# Redesigning a nanobody interface, side chain by side chain

The target was a pyridoxamine 5'-phosphate oxidase N-terminal domain-containing protein from Candidatus Tectomicrobia.

Target sequence: MAVPIPESHMRLLTEPIIAHLATIMPDGRPQVNPVWCDYDGTNVRVNAADDRQKSRNMVKRHYATVFLADGPYFWMEIRGRVIDVTKDGAMDHMHVMAKKYTGRDRYTPLREGETRVMYTIDPERVVVFGS

Starting nanobody, numbered sequentially rather than by an antibody scheme: QVQLQESGGGLVQAGGSLRLSCAASGQTFSIFVMGWFRQAPGKEREFVALIRLRIGKTYYADSVQGRFTISRDNAETTVYLQMNSLKPEDTAVYYCAAGVYSPLTKKEDYDYWGQGTQVTVSS

Folding the sequences together gives this model.
């Protein structure tokens, strides 16, 4: 069951704040990358090309942490589980992301033939700081 | 590695019901979709049903819609195919399949397969 996001920190998910996604490497160490994300009212969604290390990590070791901050004194950590991995609608989701983060209606792929995957992350624990 | 084991096949009269099970074992945390395909003699293996394991969303081939139901256990490692109102044309070997990306209606999209269970529907 998804833990609800506190209303006090919801803007960290809805505003175009770059998230930091932590995933688990094969050796058990964390990998952290900047990502775009959104929130569907229940789950956090991130999008990645299928050939990236974070993509393999989330499939093989299905835990992920999403960290969002507006300066050092207002932040949220979402510890989650990857519950869905789909190519269906993943490019449409990238268009939503482009609108959120850049204001443009459409995402332009950096590589021809790029395969996009949408990862749905179920919040299991949410830790917040600040007011 | 994931291993899939089907069970529950058999002989049943037309109009009857049968429930298939598929248990996944091994590195099951790396699969996100499970489904059923079937193959009649001399035909290509065809999609029957799938479930997106952790969100519970289901998809069905047109030929079984309304008659078959796919479901999962609480551990999300076993799936079931409840087959109602069976017809002679449902006779086939039924295969369990598992994969990463959803939705997956083509056999080429699945990474793991069971050995199959025979379902025979007599008139």

All structures and binding effects described here were predicted by computer, not measured in a lab.

## 1. F32L + S102G

The starting nanobody served as the first reference, the design to beat. Its F32, in CDR1, rested against target V59 and V82 through V85, while S102, in CDR3, hydrogen-bonded to target D84, V85 and T86. Relative to the reference, F32L + S102G was predicted to disfavor complex formation.

The variant could not be placed reliably on the target. Leucine may have filled less of the hydrophobic patch, and glycine removes a hydroxyl while loosening the backbone.

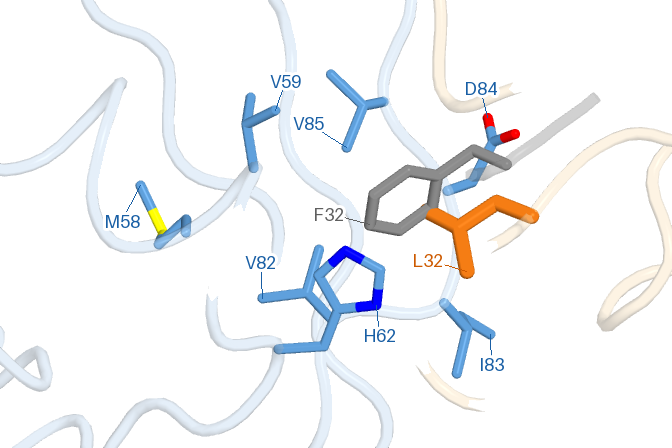
F32L beside target V59 and V82 through V85, with the old side chain gray, the new one orange and target residues blue. Here and below, any dashes link polar atoms that lie close in one sampled model; the description keeps to bonds found in a majority of the models.

## 2. F29Y + S30D

Binder F29 and S30, both in CDR1, leaned on target K60. With F29Y + S30D, predicted binding got worse.

An aspartate near a lysine might suggest a salt bridge, but no dependable structure emerged to show one. Neither change could be singled out as the cause.

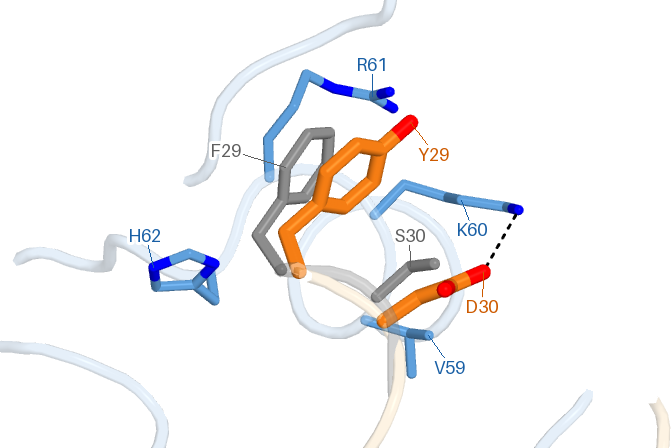
F29Y + S30D near target V59, K60, R61 and H62.

## 3. P103D

In the binder's CDR3, P103 touched D88 in a target loop. Introducing P103D left the predicted affinity about the same, and the reference stayed in place.

The aspartate hydrogen-bonded to target T86 and the backbone of D88. Two costs may have offset those gains: it sat near D88's negative charge, and binder S102 lost its backbone hydrogen bond to T86.

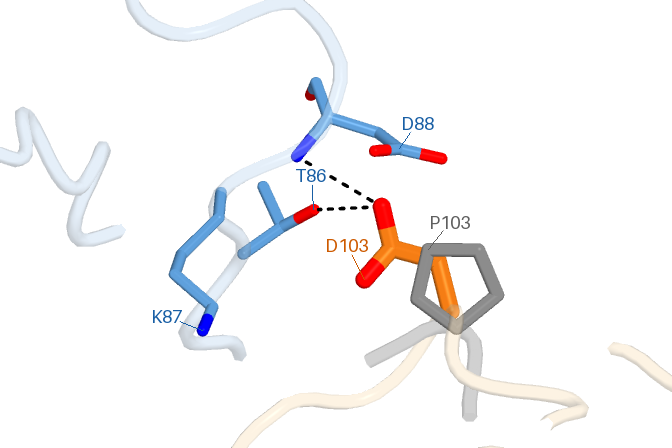
P103D with target T86, K87 and D88.

## 4. F29D + V100Y

Binder F29 contacted target K60, and V100, in CDR3, nestled against target V59 and V85. Once F29D + V100Y was introduced, the modelled interaction weakened.

The new contacts were uncertain. Tyrosine may have been too bulky beside the two target valines, although the aspartate could also have contributed.

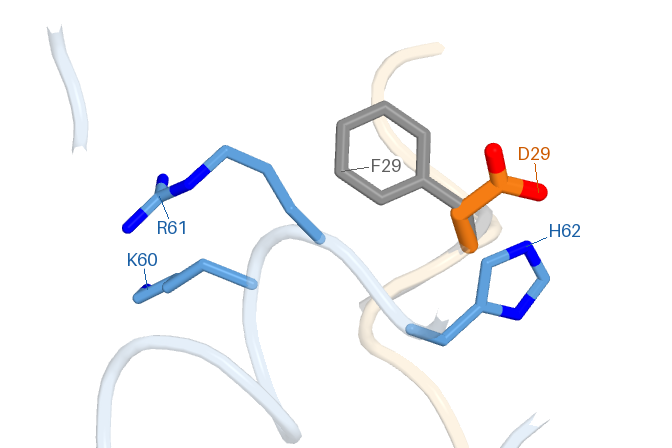
F29D alongside target K60, R61 and H62.

## 5. I55K

The binder's I55, in CDR2, lay against I83 and D84 on a target strand. Compared with the reference, I55K was predicted to strongly disfavor the complex.

No trustworthy bound arrangement was found. Lysine could in principle have paired with target D84, so the result suggests that branched, hydrophobic packing mattered more here than an extra positive charge.

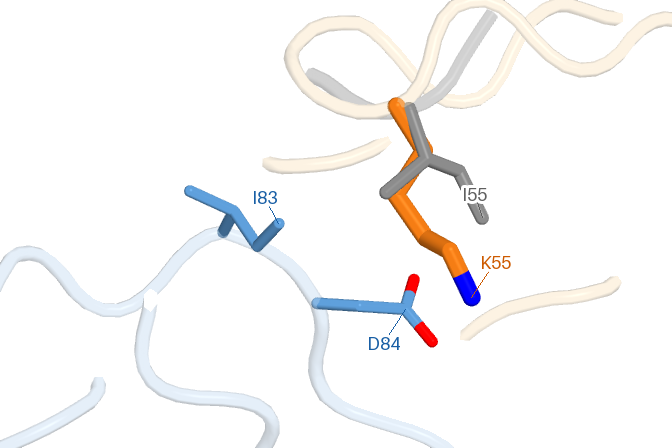
I55K next to target I83 and D84.

## 6. F32N + R54Y

Binder F32 covered the target patch around V59, V82 and V85. R54, in CDR2, touched target I83 and hydrogen-bonded to H62 and the V82 backbone, despite the nearby positive charge of target R81. When it came to F32N + R54Y, computed binding got much worse.

The geometry was unresolved. Asparagine is a poor match for a valine-rich surface, and tyrosine probably could not reproduce arginine's hydrogen bonds, even though it removed the charge repulsion.

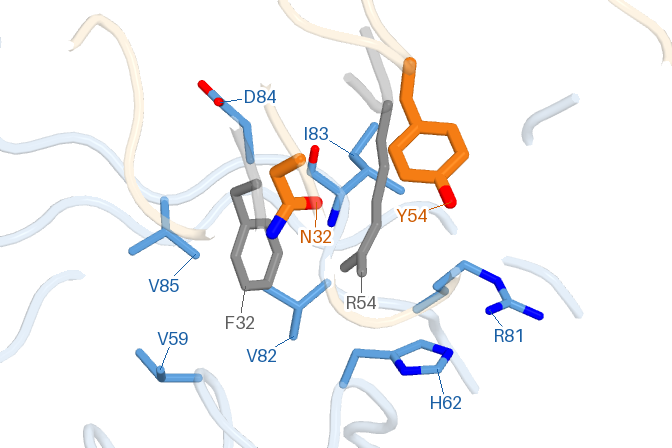
F32N + R54Y among target V59, H62 and R81 through V85.

## 7. F32W + Y101L

Binder F32 shared target V85 with Y101, a CDR3 residue that also reached target K87 and V117. Introducing F32W + Y101L sharply decreased the predicted affinity.

Without a reliable structure, the explanation is tentative. Tryptophan may have crowded the space that phenylalanine fitted, or leucine may have failed to span the surface under the tyrosine ring.

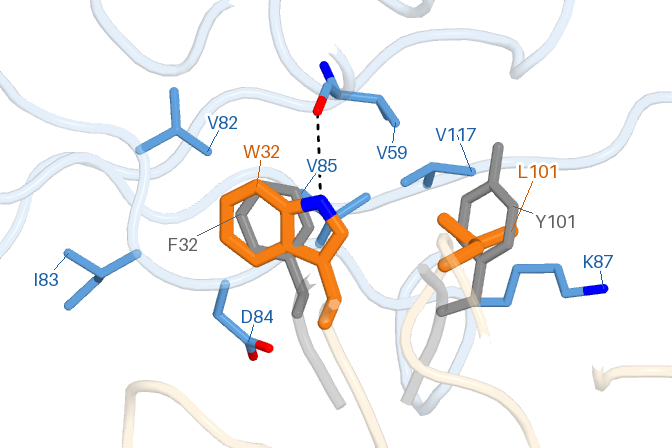
F32W + Y101L with target V59, V82, V85, K87 and V117.

## 8. F32N + R52N

Binder F32 supplied hydrophobic packing, while R52, in CDR2, formed a salt bridge with target D84. With F32N + R52N in place, the modelled interaction weakened greatly.

The binder's position was left in doubt. A short, neutral asparagine can replace neither an aromatic ring nor a positive charge, so either change could have been responsible.

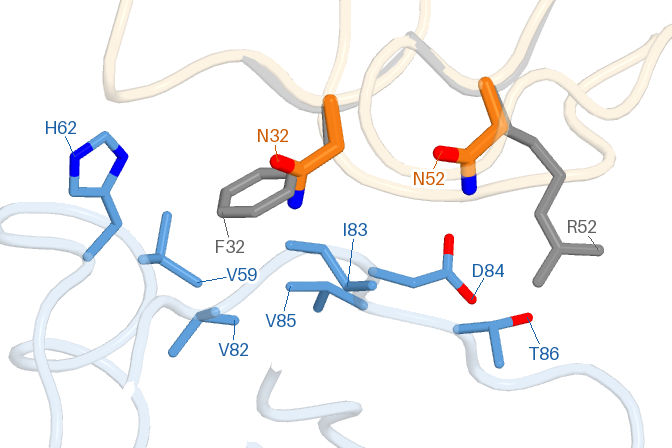
F32N + R52N, laid onto the reference's pose, near target V59, V82, D84 and V85.

## 9. S102T + P103D

Binder S102 hydrogen-bonded along the target strand from D84 to T86, and P103 rested on target D88. Relative to the reference, S102T + P103D was predicted to strongly favor complex formation. This variant became the new reference.

T102 kept the hydrogen bonds to target D84 and V85 and added packing against D84. D103 lay against target T86 and hydrogen-bonded to the backbone of K87, D88 and G89, while binder L104 gained contact with K87 and D88.

Since P103D alone had made little difference, threonine appears to have mattered, though it was never tried without the aspartate. Its branched side chain favors an extended backbone and may have steadied CDR3, positioning D103 against the target loop.

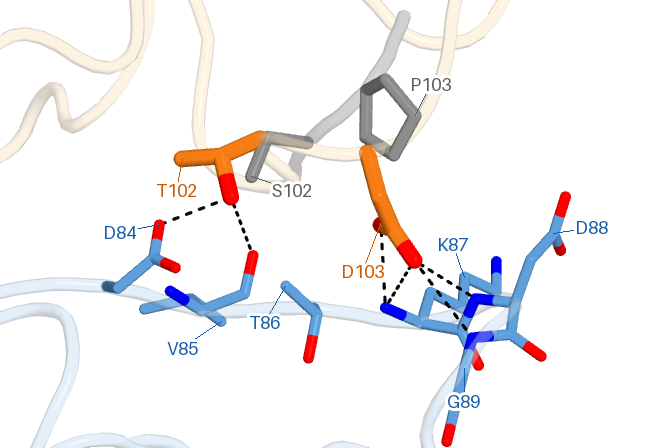
S102T + P103D along target D84 through G89.

## 10. D103E

The binder's newly acquired D103 engaged the target backbone from K87 to G89. With D103E, predicted binding got much worse.

No convincing complex emerged. Glutamate carries the same charge but is one carbon longer, which points to reach and geometry as the likely problem.

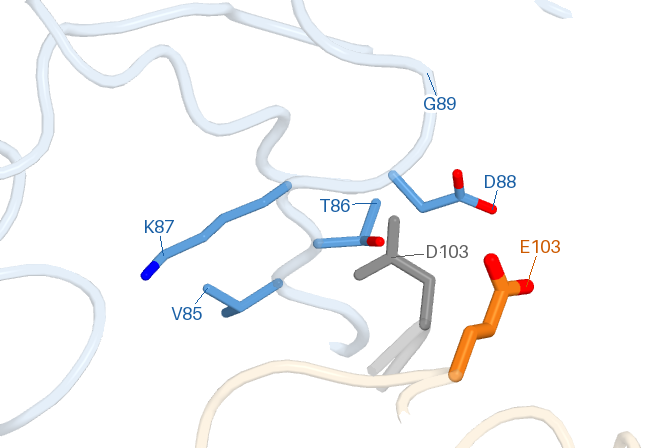
D103E beside target V85 through G89.

## 11. F29V

In the current reference, binder F29 rested on target H62 rather than K60. Introducing F29V increased the predicted affinity, and the change joined S102T + P103D in a new reference.

Valine maintained the contact with H62, and binder S30 regained its contact with target K60. A compact hydrophobic side chain may have let CDR1 settle more comfortably against the target.

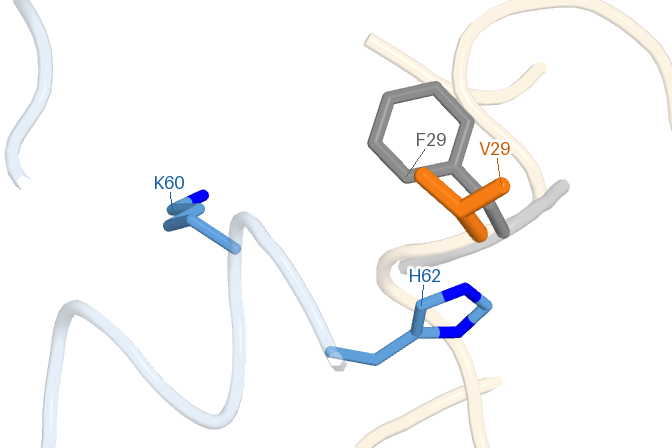
F29V with target K60 and H62.

## 12. F32Q + D103I

Binder F32 now sat on target V59, V82 and V85. D103 touched target T86 through D88 and hydrogen-bonded to the backbone of K87 and D88. Once F32Q + D103I was introduced, the computed interaction weakened dramatically.

New contacts could not be assigned, but both changes looked chemically mismatched. Glutamine brought a polar group to a greasy patch, and isoleucine's side chain cannot form hydrogen bonds.

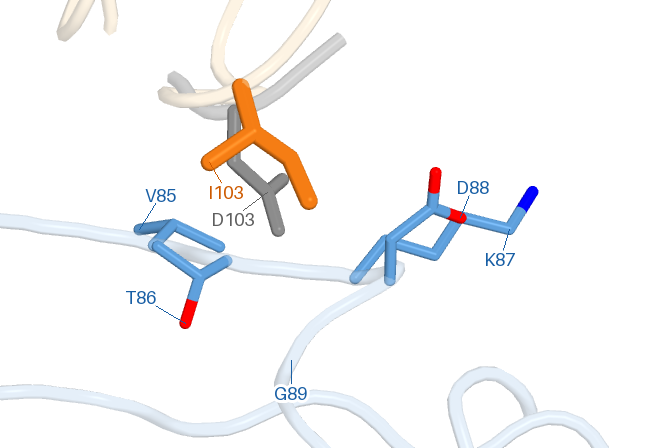
D103I, laid onto the reference's pose, near target V85 through G89.

## 13. D103E

D103E returned, this time with V29 in the binder, again replacing the aspartate that held the backbone of target K87 and D88. Against this reference, it was predicted to heavily disfavor the complex.

Glutamate hydrogen-bonded to target T86 and the K87 backbone, but the bond to the D88 backbone was gone. Binder L104 also lost contact with K87 and D88. The longer side chain probably nudged this part of CDR3 away from the target.

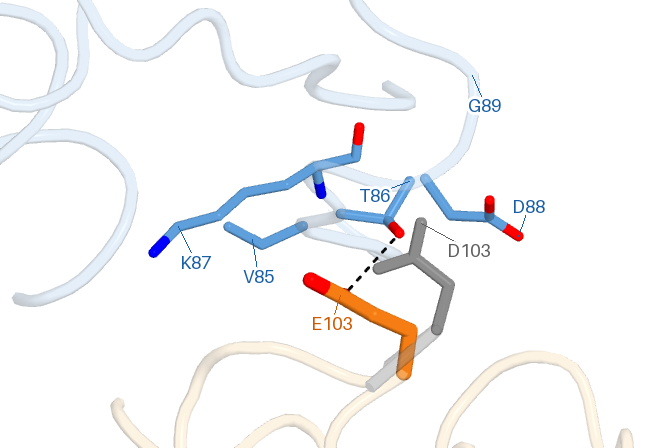
D103E with target T86, K87, D88 and G89.

## 14. D103N + L104Q

Binder D103 and its CDR3 neighbor L104 both pressed against target K87 and D88. As for D103N + L104Q, modelled binding got worse.

N103 retained a hydrogen bond to the backbone of target D88 but lost the one to K87. Q104 touched K87 and hydrogen-bonded to D88. That new bond apparently did not make up for losing aspartate's stronger hydrogen-bond acceptor, some of leucine's packing, or both.

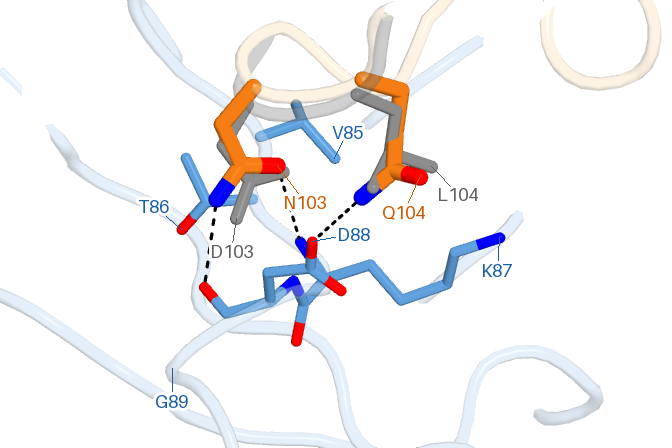
D103N + L104Q facing target V85 through G89.

## 15. T102I + D103A

Binder T102 hydrogen-bonded to target D84 and V85, and D103 continued that network into the adjoining loop. Introducing T102I + D103A greatly decreased the expected affinity.

The prediction offered no clear binding mode. Isoleucine preserves threonine's branching but lacks its hydroxyl, and alanine lacks aspartate's carboxylate, so lost side-chain hydrogen bonds were a plausible cause.

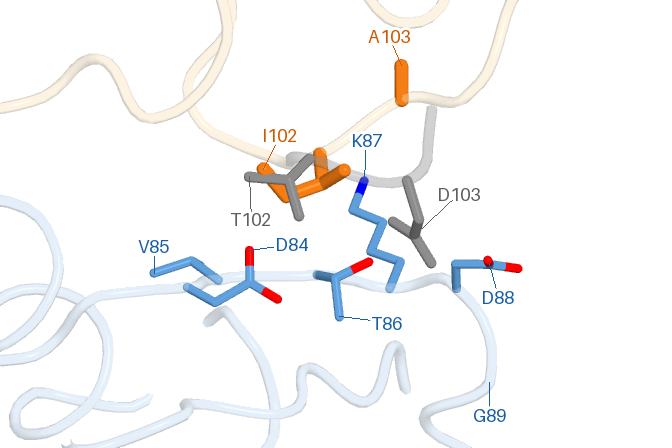
T102I + D103A along target D84 through G89.

## 16. V29P + R52K

Binder V29 touched target H62, and R52 paired with target D84. After V29P + R52K was introduced, the predicted interaction persisted essentially unaltered, and the reference was kept.

P29 made a backbone hydrogen bond to H62. K52 preserved the salt bridge and packed against D84, which binder I55 now touched as well. Both positions seemed to tolerate these replacements because their target partners stayed engaged, although opposing effects could have cancelled out.

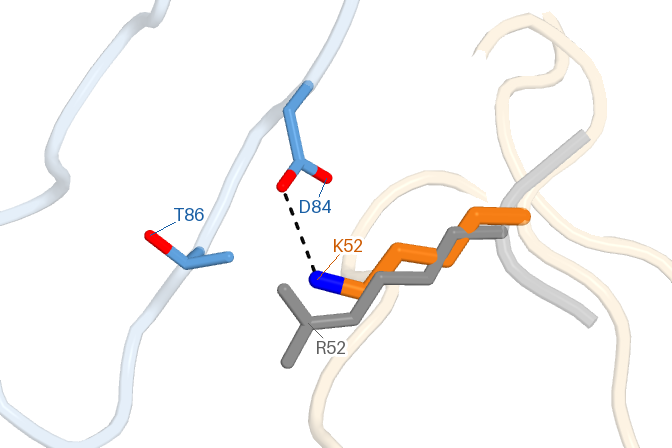
R52K near target D84 and T86.

## 17. S30R + F32W

Binder S30 lay against target K60, and F32 against target V59, V82 and V85. Relative to the reference, S30R + F32W was predicted to strongly disfavor complex formation.

The structure was too uncertain to interpret. Arginine may have been repelled by K60, and tryptophan may have been too large for the valine patch.

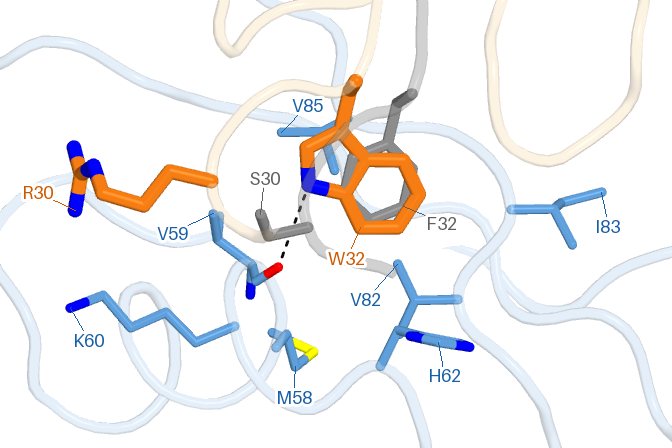
S30R + F32W beside target V59, K60, V82 and V85.

## The resulting design

The best design overall was variant 11, carrying F29V + S102T + P103D. Its predicted binding was far better than the starting nanobody's, with moderate confidence in the modelled interface.

Final sequence: QVQLQESGGGLVQAGGSLRLSCAASGQTVSIFVMGWFRQAPGKEREFVALIRLRIGKTYYADSVQGRFTISRDNAETTVYLQMNSLKPEDTAVYYCAAGVYTDLTKKEDYDYWGQGTQVTVSS

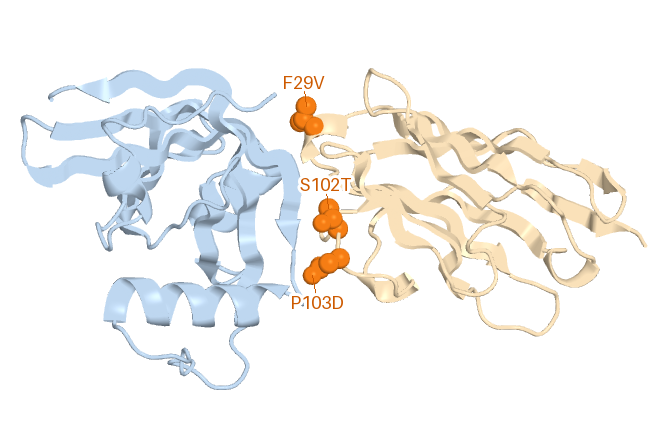
The whole final complex, with the target pale blue, the binder pale orange and the side chains of F29V + S102T + P103D as orange spheres.

## What this target wants from a binder

The predictions favor a CDR3 that follows the target's strand at D84 and V85 into the loop at K87 and D88. That means threonine at binder position 102, offering a hydroxyl and packing, together with aspartate at 103, whose short carboxylate suits the loop's backbone. Binder L104 packs against the same loop. Glutamate at 103 was strongly disfavored in both backgrounds, and every variant that replaced the aspartate with a neutral residue also fared worse, though each carried a second change.

They also favor hydrophobic cover of the right size: binder F32 and V100 around target V59 and V85, Y101 reaching target V117, and I55 on target I83. Lysine at 55 is best avoided. Every variant that replaced F32 lost ground, so phenylalanine is the prudent choice, although that position was never changed alone.

Elsewhere, the predictions prefer valine to phenylalanine at binder position 29, and they give no support to a charged residue in place of S30. The favored designs keep binder R54 hydrogen-bonded to target H62 and the V82 backbone. They also keep a positive side chain at 52 facing target D84: arginine, or lysine, which was tolerated alongside proline at 29.